# Antibody Fv variants against a bacterial acylphosphatase

Target, bacterial acylphosphatase: MTDVHHETIIFSGHVQGVGFRYSTLQIAKEFEVAGFVRNLPDGRVHVEVEGRADEIEAFVAMIHERMHGLVRKTERSSDRRPRQFTGFMIR

Starting Fv, numbered sequentially along its heavy (H:) and light (L:) chains: VH: EVQLVESGGGLVQPGGSLRLSCAASGFTFSYYLMNWVRQAPGKGLEWVGQIETKSHNYTTHYAESVKGRFTISRDDSKNSLYLQMNSLKTEDTAVYYCAREPLLPGGFEYWGQGTTVTVSS VL: DIVMTQTPLSLSVTPGQPASISCKSSQSLQEGDNNYFLNWVLQKPGQSPQRLIYEASNRESGVPDRFSGSGSGTDFTLKISRVEAEDVGVYYCMQTDSGYTFGQGTKLEIK

Modelled complex:
């Protein structure tokens, strides 16, 4: 199995009901990343993403650039693990 | 074949505690977010709470009506989901279902057969 | 929190006739052009709930094509083109956009 860089990312702010998941999906298409984005029941947005570390950094940076007025806080954690995703989707 | 089997229901007095279990089989349990849903007698469905996977540190979410009283946990090595119910009230009387959340959008694709909790004096 | 309102709450239908159930949400359940967070659940008498329709219009495997879901935004409809005796039960719409909320349920009976 080939391990990849993986991140769990939680976005807080005005991130639900504003097209955040759709925008995240469109941004993900610009990078070599796989995973998903979903709304949490507590009003936050949850992203799981895997790929090369530089692709993930660029992906997150683009989210902040395009949606900075919506995001109040970003929490990230990372590890390396076997690849689990084959595309990026809204869940 | 995917199976979800709840157990641990019974009769309990108000203020009491009860622990429900859900045994999962036929799929890789650790990949899936798991939910509890309840149905009071003659009433509709009400979501109770959710537990996430290891990759999100087993984070839990609860309906406001049970927050602070109920605790969801899971043991991925035993393919088991748990609901610890404390400070039970008569309005907690219901059939409790465990439900598997799909990896794609779509609600709960698999439901257990339910276990009945009755809270009365 | 998202409020889900079903109408009617009870429906009595002659076999072979159509049935229609409306579900309205307090906010849009649509994300982009292709993601709908509205699902339909059926609970037959004495049974556990089962998924019937997901993402507004996709039938679960084994669901007959006389069932169809439609709608967008805040307004969704479940239709049964010809009701059969096996269709009796309670139908719930369910949102999964933010948390999880069910409509009140619509009891379908044969008259």
């Amino acid at each position: 199995m080939t391990d990849v860089h993986h991140e769990t990312i939680i976005f807080s702010g005005h991130v639900q009901g504003v097209g955040f998941r759709y925008s995240t999906l469109q941004i993900a298409k610009e990078f070599e990343v796989a995973g998903f984005v979903r709304n949490l029941p507590d009003g936050r947005v949850h992203v799981e993403v895997e790929g090369r570390a530089d692709e993930i950094e660029a992906f997150v940076a683009m989210i902040h650039e395009r949606m900075h007025g919506l995001v109040r806080k970003t929490e990230r954690s990372s590890d390396r693990r076997p690849r689990q995703f084959t595309g990026f989707m809204i869940r | 074949e995917v199976q979800l089997v709840e157990s641990g229901g019974g009769l309990v007095q108000p203020g009491g505690s009860l622990r429900l279990s859900c045994a999962a089989s036929g799929f890789t349990f650790s990949y899936y977010l798991m939910n509890w849903v309840r149905q009071a007698p003659g009433k509709g469905l009400e979501w109770v709470g959710q537990i996430e996977t290891k990759s999100h540190n087993y984070t839990t979410h609860y309906a406001e009506s049970v927050k602070g009283r109920f605790t969801i946990s899971r043991d991925d090595s035993k393919n088991s989901l748990y609901l610890q119910m404390n400070s039970l009230k008569t309005e907690d009387t219901a059939v409790y279902y465990c439900a598997r959340e799909p990896l794609l959008p779509g609600g709960f694709e698999y439901w257990g057969q339910g276990t009945t909790v009755t809270v009365s004096s | 929190d998202i409020v889900m309102t079903q109408t009617p709450l009870s429906l009595s239908v002659t076999p072979g006739q159509p049935a229609s159930i409306s579900c309205k949400s307090s906010q849009s359940l649509q994300e982009g052009d292709n993601n709908y967070f509205l699902n339909w659940v059926l609970q037959k008498p004495g049974q556990s709930p089962q998924r019937l329709i997901y993402e507004a219009s996709n039938r679960e495997s084994g669901v007959p094509d006389r069932f169809s879901g439609s709608g967008s935004g805040t307004d969704f409809t479940l239709k049964i083109s010809r009701v059969e005796a096996e269709d009796v039960g309670v139908y719930y719409c369910m949102q999964t956009d933010s948390g999880y909320t069910f409509g009140q349920g619509t009891k379908l009976e044969i008259k």

All structures and binding outcomes here were predicted by modelling, not measured.

## CDR-L1 and the target helix

The mutant L:N35P ranked lower than the starting design. L:N35 had rested against target I90, whereas proline made no lasting contact. L:Y36 reached I90 instead and the H:P102 backbone hydrogen-bonded to target R91, but these gains apparently did not compensate.

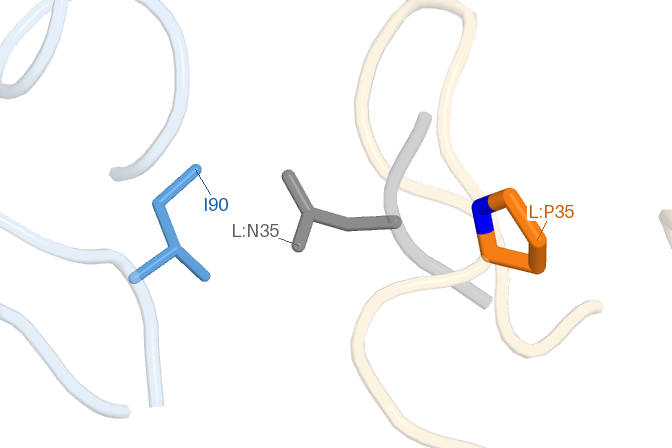
L:N35P beside target I90, with the old side chain gray, the new one orange and target residues blue. In every panel, a dashed line is a polar contact in that particular model; the description keeps to bonds found in a majority of the models.

L:E31F made the modelled interaction much weaker. The glutamate had lain against target G19, R21 and Y22, forming a salt bridge with R21 and hydrogen bonds to the backbone of R21 and Y22. Phenylalanine touched target R21, Y22, L25 and I90 but could form none of those bonds. This stretch of helix probably needed a polar partner more than extra hydrophobic surface.

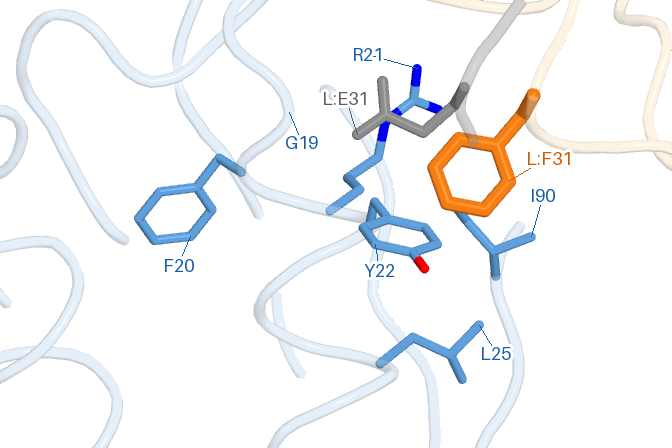
L:E31F among target G19, R21, Y22, L25 and I90.

## CDR-H2 and CDR-L3 around target R38 to P41

H:H56R + L:S98T ranked higher and became the working design. Arginine kept the histidine's contact with target H46, though it brought positive charge near target R38 and R44. Threonine preserved the serine's hydrogen bond to target Q16, while H:W47 lost contact with target P41. The contacts did not explain the gain, and this mutant alone could not assign it to either edit.

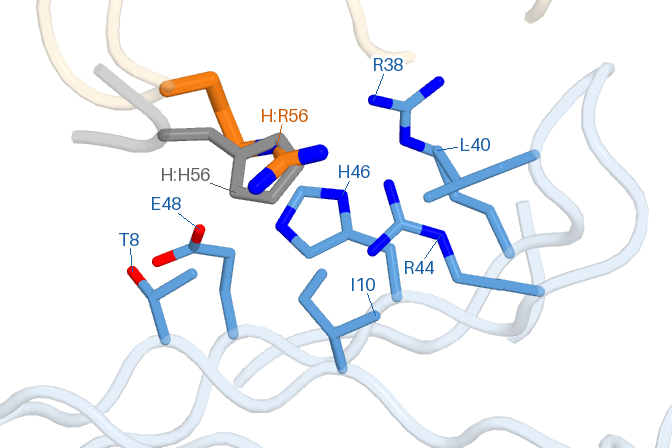
H:H56R near target R38, R44 and H46.

The predicted effect of H:Q50V + L:G99T was strongly negative. In the working design, both original residues only grazed target P41. Valine made no persistent contact, while threonine settled against P41. Removing a polar group or crowding the space beside the glycine could have been costly, but the edits were not tested separately.

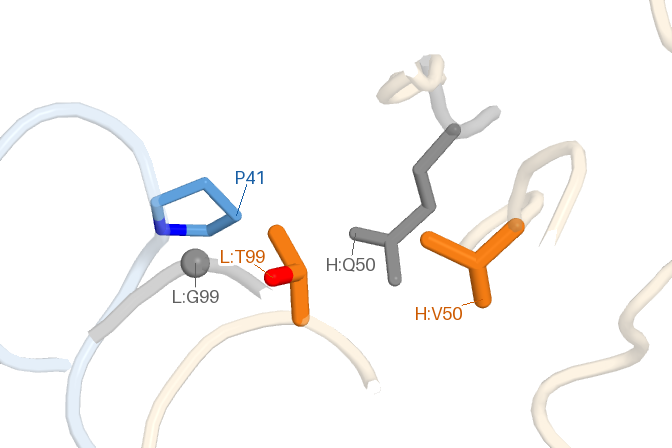
H:Q50V + L:G99T around target P41.

H:E52Y ranked far lower than the working design. Its salt bridge to target R38 became a hydrogen bond, and the new ring leaned on target L40 and H46. Other packing appeared nearby, but the L:D97 backbone lost its hydrogen bond to target N39. Added packing seemed a poor substitute for a negative charge opposite R38.

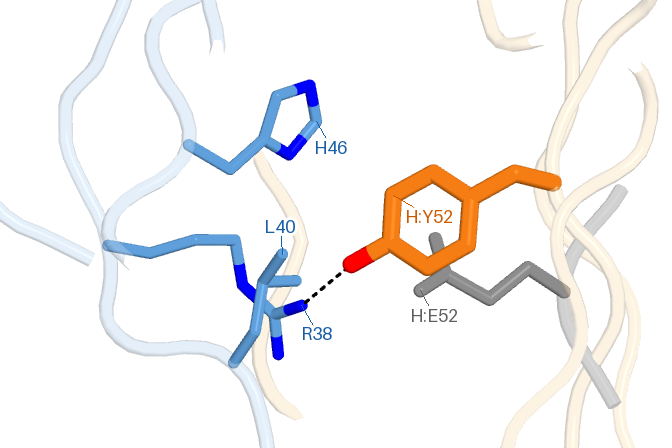
H:E52Y with target R38, L40 and H46.

L:D97N left the modelled interaction essentially unchanged and was not kept. Asparagine exchanged the salt bridge to target R21 for a hydrogen bond. It retained the backbone hydrogen bond to target N39, though not the side-chain one. A neutral polar group appeared sufficient here, perhaps because L:E31 already offered R21 a countercharge.

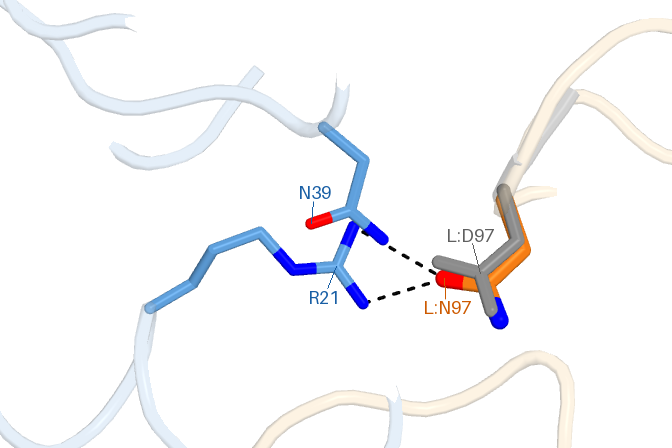
L:D97N with target R21 and N39.

## CDR-H3 and the light-chain loops

With H:P105V the modelled interaction got stronger, and the edit joined the working design. Proline and valine each only brushed R91, the target's terminal residue, so direct contacts gave no explanation. Releasing proline's backbone constraint may have let the loop sit more favorably.

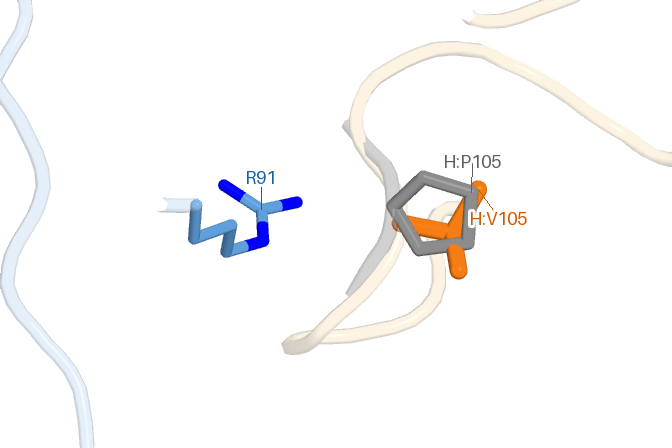
H:P105V next to target R91.

L:T98D had a large negative predicted effect. Threonine's hydrogen bond to target Q16 disappeared, leaving aspartate in only glancing contact with Q16 and P41. Unlike serine or threonine, a charged aspartate cannot donate a side-chain hydrogen bond, and it is costly to shield from water. Either could have mattered.

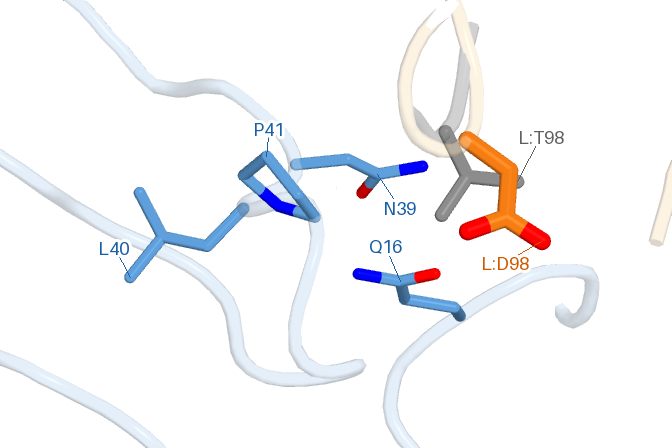
L:T98D near target Q16, N39, L40 and P41.

The double mutant H:L104N + H:E109D ranked far lower. Leucine had packed against target F36, whereas asparagine merely skimmed target R91. Neither acid at H:109 engaged the target steadily. Loss of the hydrophobic contact was the likelier cause, although an indirect effect of H:E109D could not be excluded.

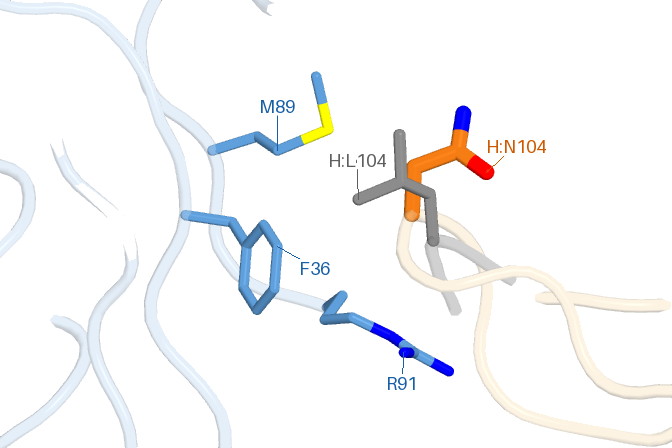
H:L104N with target F36, M89 and R91.

L:F37I + L:D97G also fell far below the working design in rank. The phenylalanine had lain against target R21, I90 and R91, and the aspartate had made a salt bridge to R21 and a backbone hydrogen bond to target N39. The mutant could not be placed reliably on the target, so its contacts were unknown. Disturbing both partners of R21 may have been too much, but neither edit could be singled out.

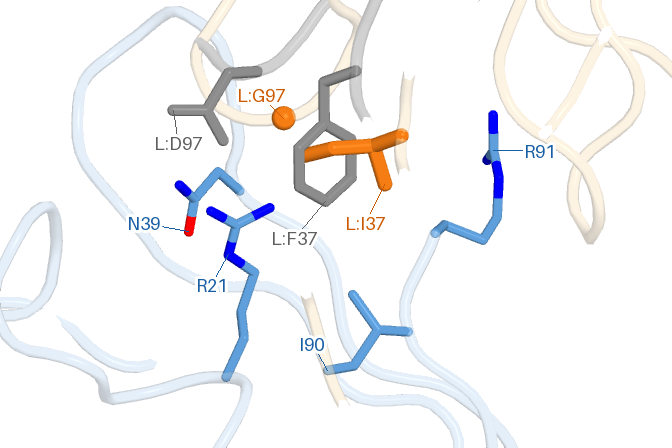
L:F37I + L:D97G with target R21, N39, I90 and R91.

The predicted effect of L:E60A was about neutral, and the working design kept its glutamate. Neither side chain at this CDR-L2 position stayed in touch with the target, consistent with a site outside the interface.

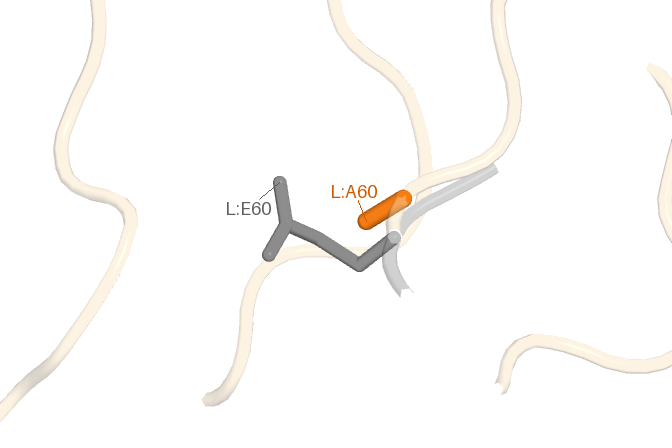
L:E60A, with no target residue close enough to be drawn.

## The target's sheet and neighboring loops

H:R56L weakened the modelled interaction. Arginine had contacted target I10 and H46, while leucine reached only H46. Elsewhere, H:H61 lost target D42, H:L104 gained target M89, and L:T98 bonded to the backbone of target L40. Removing the charge near target R38 and R44 was evidently not enough, possibly because leucine covered less of the sheet.

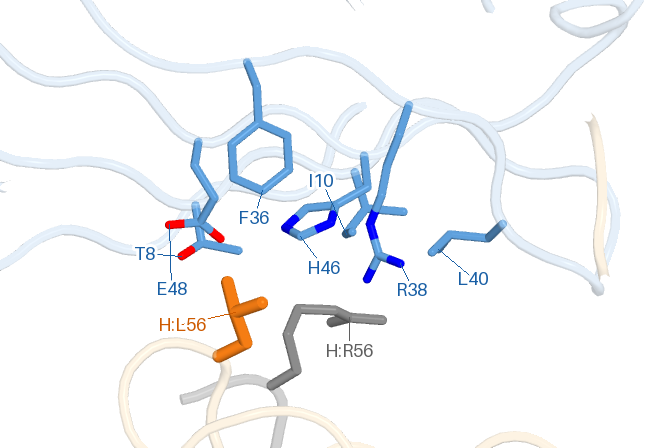
H:R56L facing target T8, I10, R38 and H46.

L:G32Y + L:T98N ranked lower. Glycine had scarcely reached target Y22, whereas tyrosine lay against Y22, L25 and I90. Asparagine kept the hydrogen bond to target Q16 and added one to the backbone of target L40. These richer contacts did not account for the decline, which could have come from either edit.

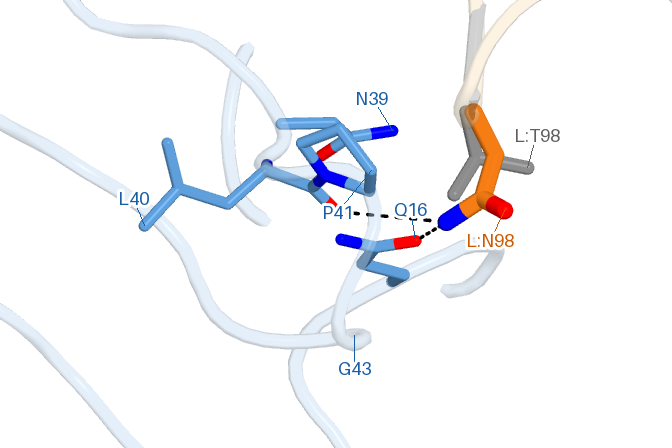
L:T98N near target Q16, N39, L40 and P41.

The predicted effect of H:R56H was positive, and this return to the starting residue was carried forward. Histidine packed against target T8 as well as I10 and H46, without arginine's like charge beside target R38 and R44. H:Q50 hydrogen-bonded to R38, the H:S55 backbone bonded to T8, and H:W47 regained target P41. A compact, largely neutral polar ring seemed to suit this site better than arginine or leucine. That suggested L:S98T had supplied the earlier paired gain, though it was never tested alone.

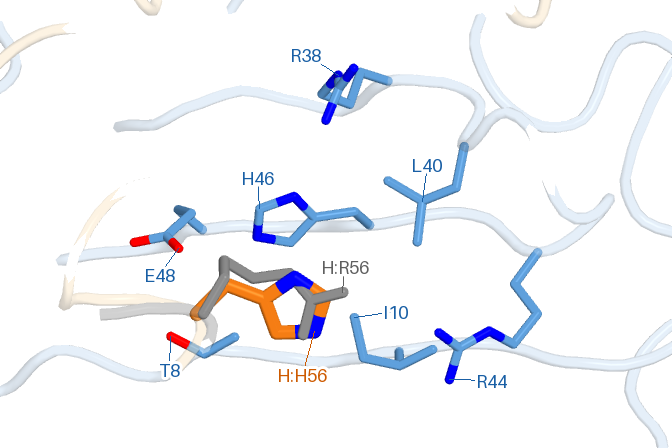
H:R56H among target T8, I10, R38, R44 and H46.

With H:L103F the modelled interaction became much weaker. Leucine had nestled against target F36 and F85 while its backbone hydrogen-bonded to target R91. Phenylalanine retained only F36. Hydrogen bonds from H:Q50 to target R38 and from H:S55 to target T8 and E48 also vanished, suggesting that the bulkier ring disturbed the seating of the heavy chain.

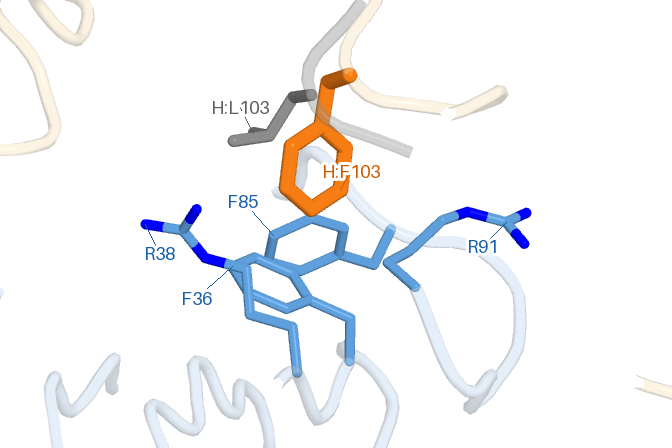
H:L103F with target F36, R38, F85 and R91.

## The whole interface

The best design was the starting Fv with H:P105V + L:S98T, and it ranked far higher than the start.

Its sequence: VH: EVQLVESGGGLVQPGGSLRLSCAASGFTFSYYLMNWVRQAPGKGLEWVGQIETKSHNYTTHYAESVKGRFTISRDDSKNSLYLQMNSLKTEDTAVYYCAREPLLVGGFEYWGQGTTVTVSS VL: DIVMTQTPLSLSVTPGQPASISCKSSQSLQEGDNNYFLNWVLQKPGQSPQRLIYEASNRESGVPDRFSGSGSGTDFTLKISRVEAEDVGVYYCMQTDTGYTFGQGTKLEIK

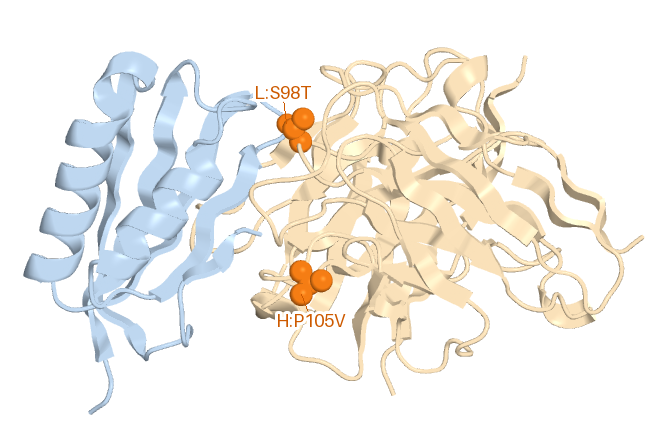
The whole final complex, with the target pale blue, the binder pale orange and side chains that differ from the start as orange spheres.

The predictions favored acidic anchors opposite the target's arginines: H:E52 at R38, and L:E31 at R21 and the adjoining helix backbone. H:E101 also paired with target R91 in the final model, but was never varied. L:97 accepted either aspartate or asparagine. At L:98, the preferred design had threonine, a small neutral hydrogen-bonding partner for target Q16.

For packing, the models favored leucines at H:103 and H:104 against the target patch of F36, F85 and M89, and histidine at H:56 over target T8, I10 and H46. Valine outranked proline at H:105. Support for keeping H:L104, H:Q50, L:G99 and L:F37, the ring against target R21 and I90, came only from paired edits.

The predictions argued against aromatic replacements for the anchoring glutamates or H:L103, aspartate at L:98, proline at L:35, and arginine or leucine at H:56. Extra contact surface did not improve predicted binding when it came at the cost of well-placed polar bonds.